The starting design was a 72-residue minibinder that lay against a DUF7716 domain-containing protein from Paenibacillus. Its arginine-rich first helix ran along a largely acidic surface, with support from its second helix.

Target: MNPHQQHIVDLHEKGELQHAQFDHFVELLPVMNKIENQWLYLNVKKWEQNPLATPIYYFNEDWLNELEYQGGTITNAREDIFPDWVDDHAIQTWLELATFEDIIDILSNTGQTPTPEMMVIAINYYYEYDAFLEYDDVVARMDNH

Starting design: DLRRVFEHFFRRLRRFLRLSGERLRHLARRAEAFGFPPEERRFELSEFFADFFRRLAKIFREFLERLREALQ

The predicted pose of the binder on its target:
């Protein structure tokens, strides 16, 4: 775990984690089971083009609702809210952290470690079909080009 | 000002209900994927609704606080 990730976990343990940003989904992996469940936000179009170049945003719900009341948020057409200082105004709710964890856990349930490419396949499948893939399901899909 | 308090409350409530519905749908898929027996499904639902009503009460409590402040 790098210093940025450790700082996020430390803030959570103190009850002070208000928001966090990850450079991409791989950076989230060591942290995901150490912080509170919240909705994750990202730009879905960017994710579709390059998951490893798509920032992921995490906001504490109570903190975010208070920020909204103070006038510090942007509201999108989905009625998602996010802080007005976020540079990318096309972000939206994507997955709950707990859902993201479940996708990775089920993909890893045989003890085999999935690659980032395999994780993206499983995440995209869940996002489209509301269904989980296991390791061998993803391997079969990769072999079938 | 009073309009703002009500508009904020209704937007927050709608967003909460939408996201709660998405979470409930996920619990159903999770129960299928893990093969949960009926009693474990009932337990997860009870936890979901306990949390749902706790958050709903918070939304109403904060609305009433803001309403009281606006009527000063």

All structures and outcomes here are model predictions, untested by experiment.

The first round combined R15→K and E22→M in helix 1 with R66→K in helix 2. R15 had contacted target N65, E68 and I81, E22 target W39, and R66 target E66 and Y69. The design ranked about level, so the start remained the baseline. K15 lost the arginine's polar bonds, while M22 and K66 kept their partners.

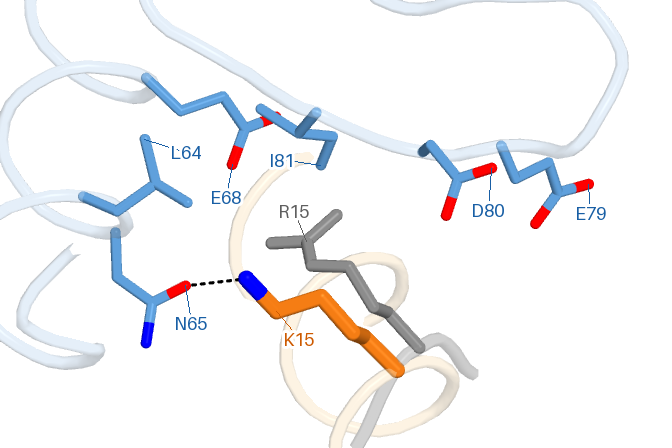
R15→K near target N65, E68 and I81, with the old side chain gray, the new one orange and target residues blue. Throughout, dashed lines are the polar contacts of just the one model drawn; some don't hold up in repeat predictions, and the text doesn't count them.

Next came R25→I and K58→H, where R25 had formed a salt bridge with target D130 and K58 had grazed target D62. The pair underperformed in silico. Both replacements only brushed those aspartates, so losing positive charge beside them was the likely cost.

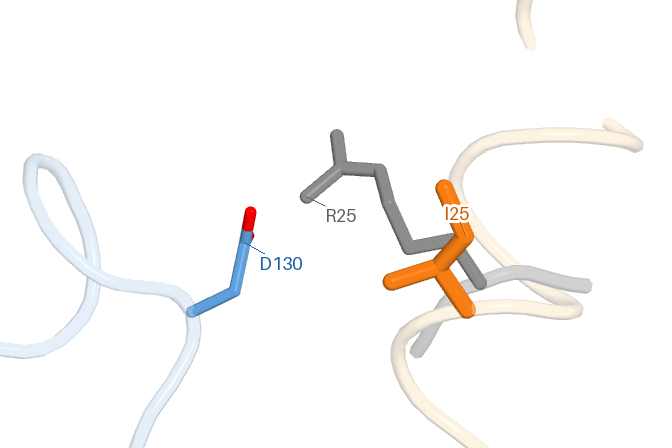
R25→I beside target D130.

R12→K, R29→H and R66→P replaced arginines touching target N65, D130 and the E66/Y69 pair, respectively. This design ranked far worse. H29 gained a bond to the target backbone, but the E66 bridge vanished and binder R4 and H8 lost contacts with target Y69. Proline may have distorted helix 2.

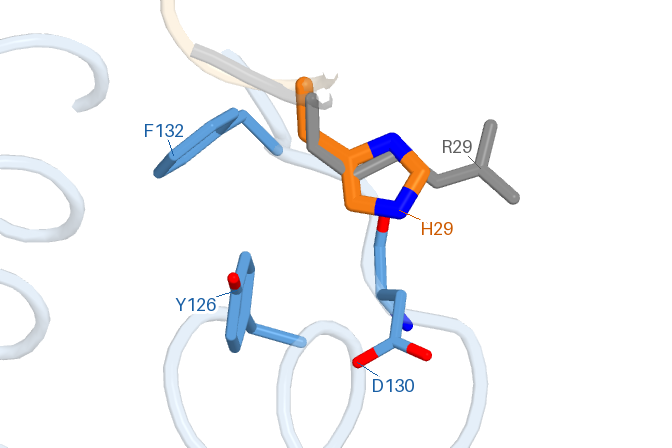
R29→H near target Y126, D130 and F132.

R23→N and R66→W altered a contact with target E96 and the bridge to target E66. They were computed to be unfavorable. N23 hydrogen-bonded to E96 and W66 rested on target Y69, but the bridge was gone, as was binder R15's to target E68. Those losses may have added up.

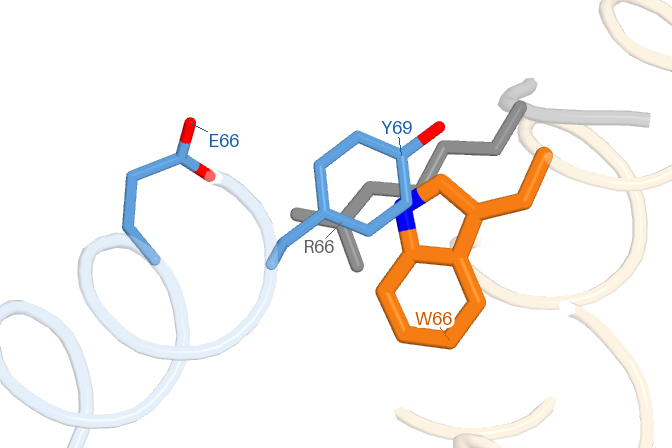
R66→W beside target E66 and Y69.

The following round made V5→Y, H8→M and H26→E. V5 and H8 had sat by target Y69, while H26 had nestled against target T99 and F132, hydrogen-bonding to target D102 and Y126. The result was far inferior by the score. Y5 and M8 kept similar contacts, but E26 lost both bonds and faced target E96 and D102, making repulsion a plausible cause.

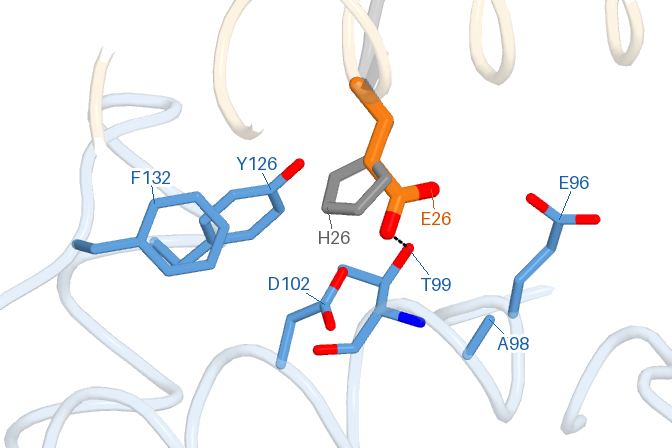
H26→E among target E96, T99, D102, Y126 and F132.

R15→Q and R18→D replaced arginines bridging to target E68 and D80. The variant was less likely to bind, by the model. Q15 merely skimmed target N65 and D18 had no lasting partner, suggesting a cost to giving up both bridges together.

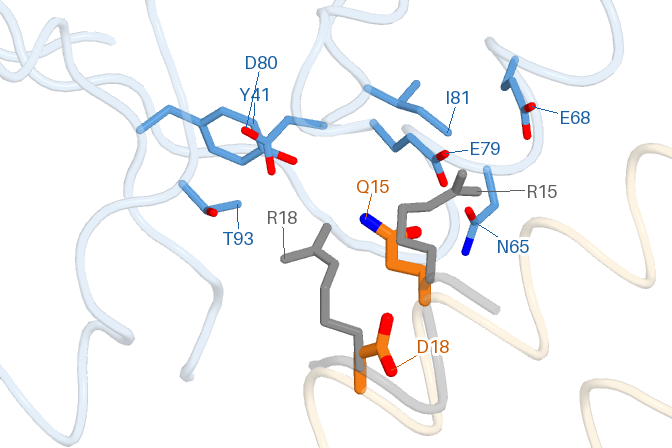
R15→Q and R18→D near target N65, E68 and D80.

R15→T and R66→H changed residues that had bridged to target E68 and E66. The design outperformed the baseline in silico and replaced it. T15 hydrogen-bonded to the backbone of target E79, and H66 stayed against target Y69. Binder V5 also settled on Y69 and binder H8 bonded to E68, so closer seating may have outweighed the lost bridges.

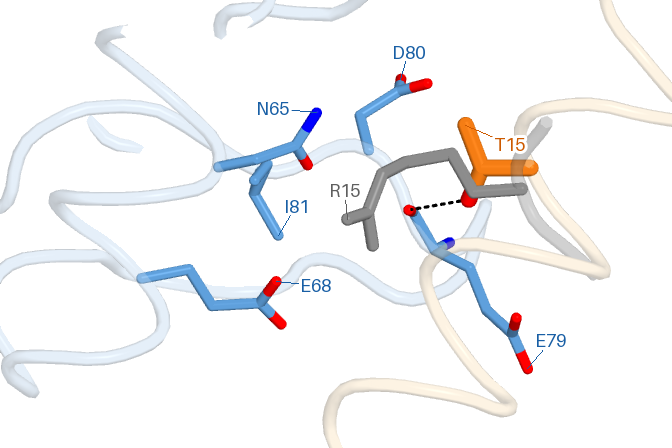
R15→T near target N65, E68 and E79.

V5→Y, R14→N and K58→Y followed. V5 had leaned on target Y69, R14 had bridged to target E79, and K58 had lain near target D62. The combination was computed to be strongly unfavorable. N14 bonded to E79 and Y58 met D62, but Y5 left Y69 and binder R4 lost its backbone bond there. Tyrosine was perhaps too bulky at position 5.

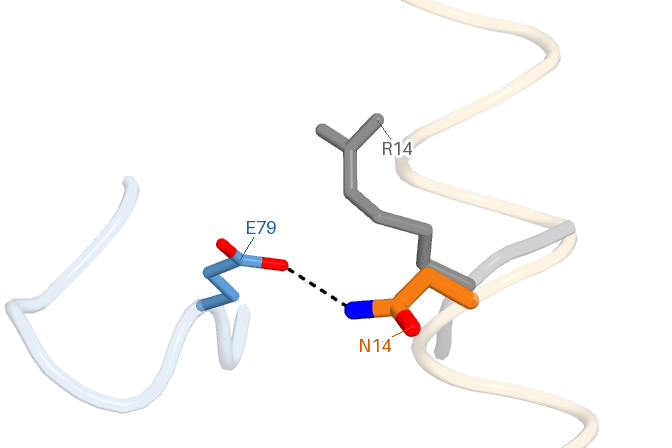
R14→N beside target E79.

R14→S and L19→A shortened side chains contacting target E79 and W39. The ranking hardly moved, and neither swap was kept. A19 still reached W39, while S14 had no stable contact. The E79 bridge seemed dispensable, although a new one from binder R12 to target D62 may have compensated.

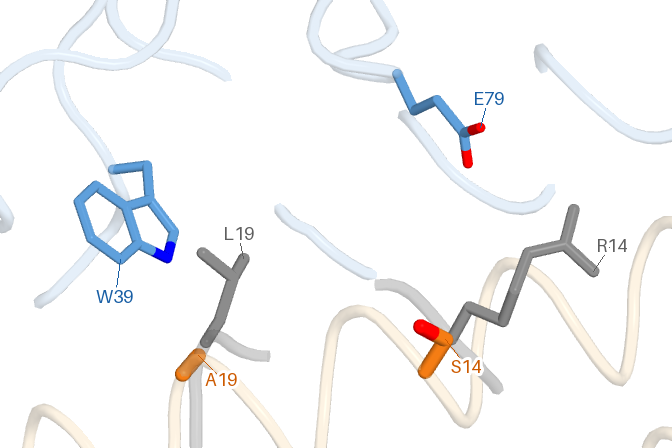
L19→A and R14→S near target W39 and E79.

T15→R, L19→H and F34→Y changed the residues on target E79, W39 and I106, respectively. This design ranked better and became the baseline. R15 recovered its original contacts, H19 added a hydrogen bond to W39, and Y34 stayed on I106. The polar bonds plausibly helped, though no swap was tested alone.

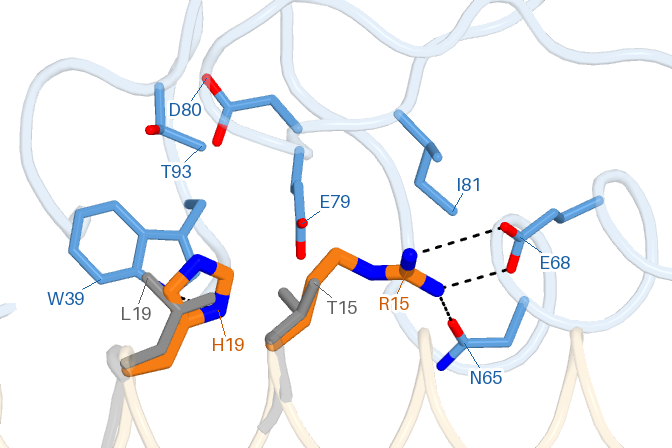
T15→R and L19→H near target W39, N65, E68 and I81.

Then H19→M, H26→E and K58→R replaced the histidine bonded to target W39, the histidine bonded to target D102 and Y126, and the lysine near target D62. The model judged binding much less likely. R58 gained a salt bridge, but M19 lost the hydrogen bond, and E26, though bonded to Y126, put negative charge beside D102. Repulsion was again the suspect.

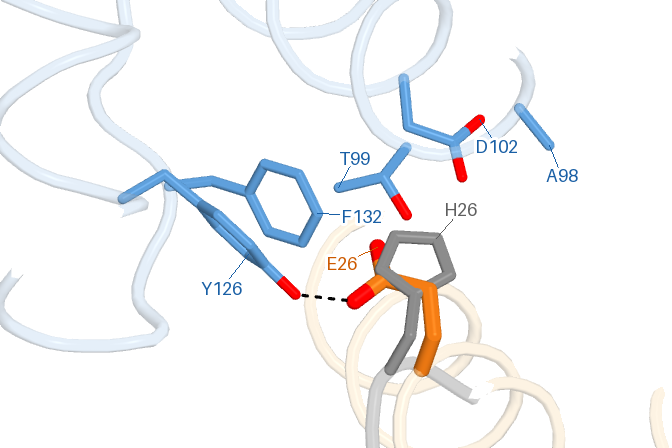
H26→E among target T99, D102, Y126 and F132.

R12→Y and A33→I altered residues resting on target N65 and F132. The pair underperformed by a wide margin in silico. Y12 added contacts with target E61 and D62, and I33 with target I106, while binder R18 and R30 each lost some contact. Crowding was possible, but the contacts did not explain so large a drop.

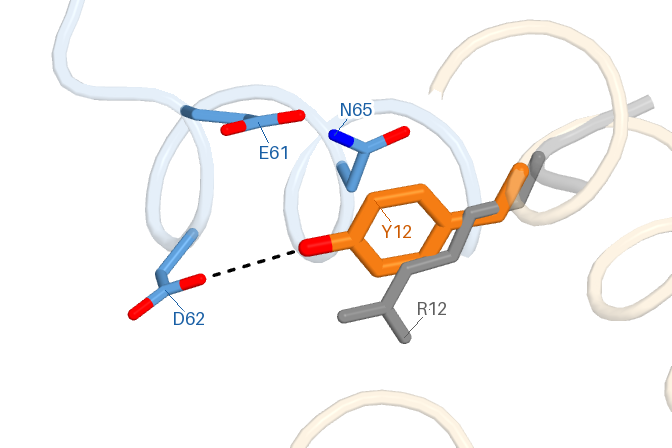
R12→Y near target E61, D62 and N65.

R12→V came with R55→E, changing the packing against target N65 and a bridge to target E61. The design was comparable by the score, and the baseline stood. V12 kept the packing, whereas E55 lost the bridge and approached the like charge of target D62. A new bridge from binder K58 to D62 may have offset that.

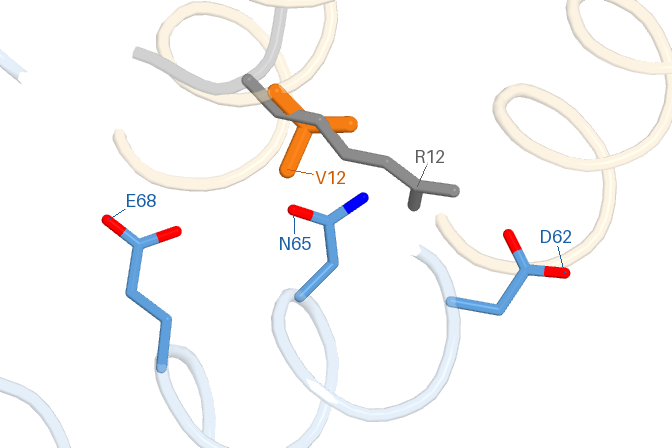
R12→V near target D62, N65 and E68.

R18→M, R30→K and R55→K replaced arginines paired with target D80, D102 and E61. Together they ranked worse. Both lysines preserved their bridges while M18 disengaged, which pointed tentatively to position 18, though lysine may also have been an imperfect substitute.

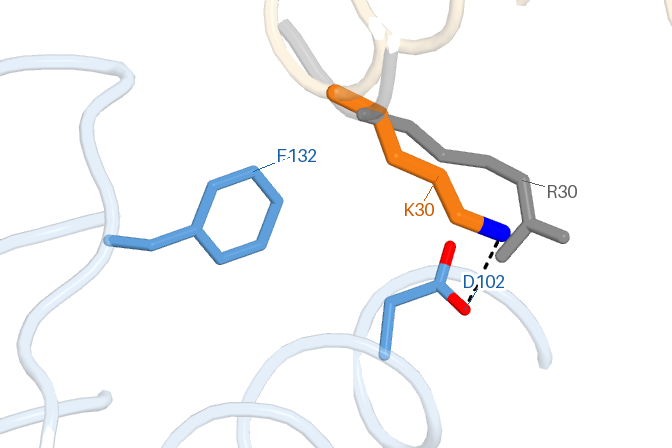
R30→K beside target D102 and F132.

In helix 2, R55→H and H66→F changed the bridge to target E61 and the ring against target Y69. The variant was inferior by the score. F66 still lay on Y69, but H55 held no contact, so the uncompensated loss of the bridge was a likely reason.

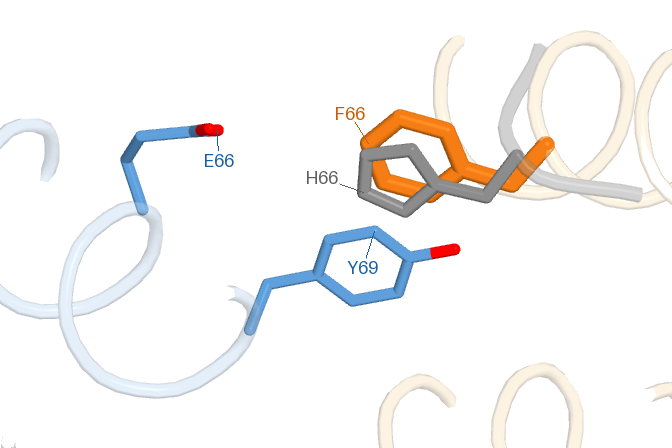
H66→F beside target E66 and Y69.

Another round paired R12→V with E22→P, at residues touching target N65 and W39. The design was superior by the score and became the baseline. V12 held N65, P22 scarcely reached W39, and binder H8 and R18 made new bonds to the target backbone, although binder H26 lost its bond to target Y126. Removing an acid or reshaping helix 1 may have improved the fit.

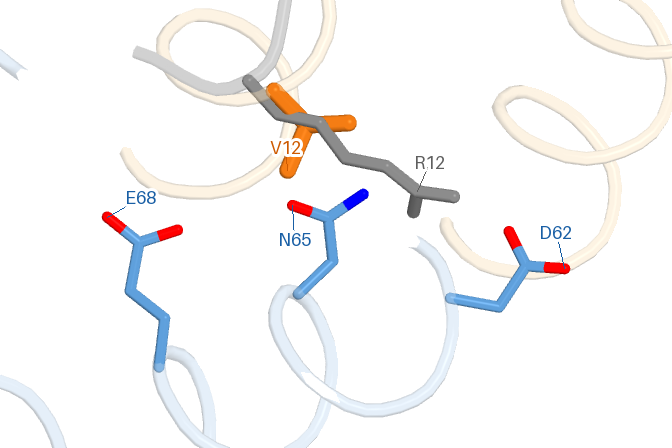
R12→V alongside target D62, N65 and E68.

R4→H and R18→E replaced one arginine on target Y69 and another on target E79 and D80. The change was computed to be roughly neutral and was not kept. H4 reproduced the Y69 contacts, while E18 lost its hold, suggesting that R18 was not essential in this background.

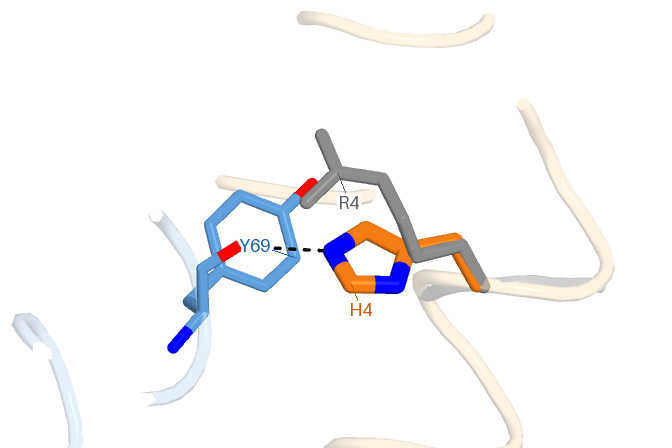
R4→H beside target Y69.

F16→H and H66→R changed a residue with no regular target contact and one touching target E66 and Y69. Binding was about as likely, by the model, and the baseline stayed. H16 made no contact either, and R66 exchanged a hydrogen bond to E66 for a salt bridge, apparently an even trade.

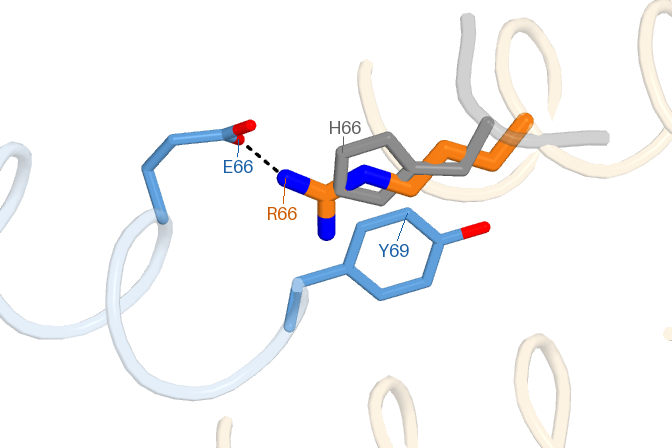
H66→R beside target E66 and Y69.

The best design carried R12→V, L19→H, E22→P, F34→Y and R66→H, with position 15 back at arginine. It ranked far better than the start, and its interface was predicted with confidence.

Final design: DLRRVFEHFFRVLRRFLRHSGPRLRHLARRAEAYGFPPEERRFELSEFFADFFRRLAKIFREFLEHLREALQ

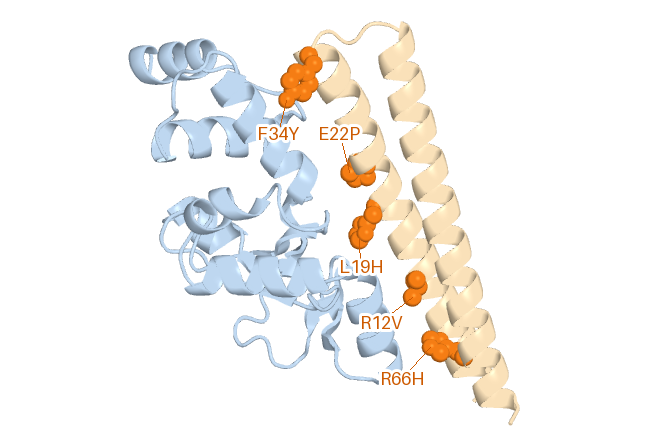
The final complex, with the target pale blue, the binder pale orange and side chains changed from the start as orange spheres.

Overall, the predictions favored a binder presenting positive charge to the target's acids: R11 and R15 to target E68, R23 to target E96, R25 to target D130, R30 to target D102, and R55 and K58 to target E61 and D62. Bridges from binder positions 14, 15, 18, 55 and 66 could be spared in some combinations. Histidines suited sites mixing packing with hydrogen bonding, namely H8 and H66 around target Y69, H19 on target W39, and especially H26 by target T99, D102 and F132. The favored design had compact side chains at positions 5, 12 and 33, proline at 22, and an aromatic ring at 34 against target I106. The swaps to avoid, each seen only alongside others, were glutamate at binder position 26, proline at 66, tyrosine at 5 or 12, and isoleucine at 33.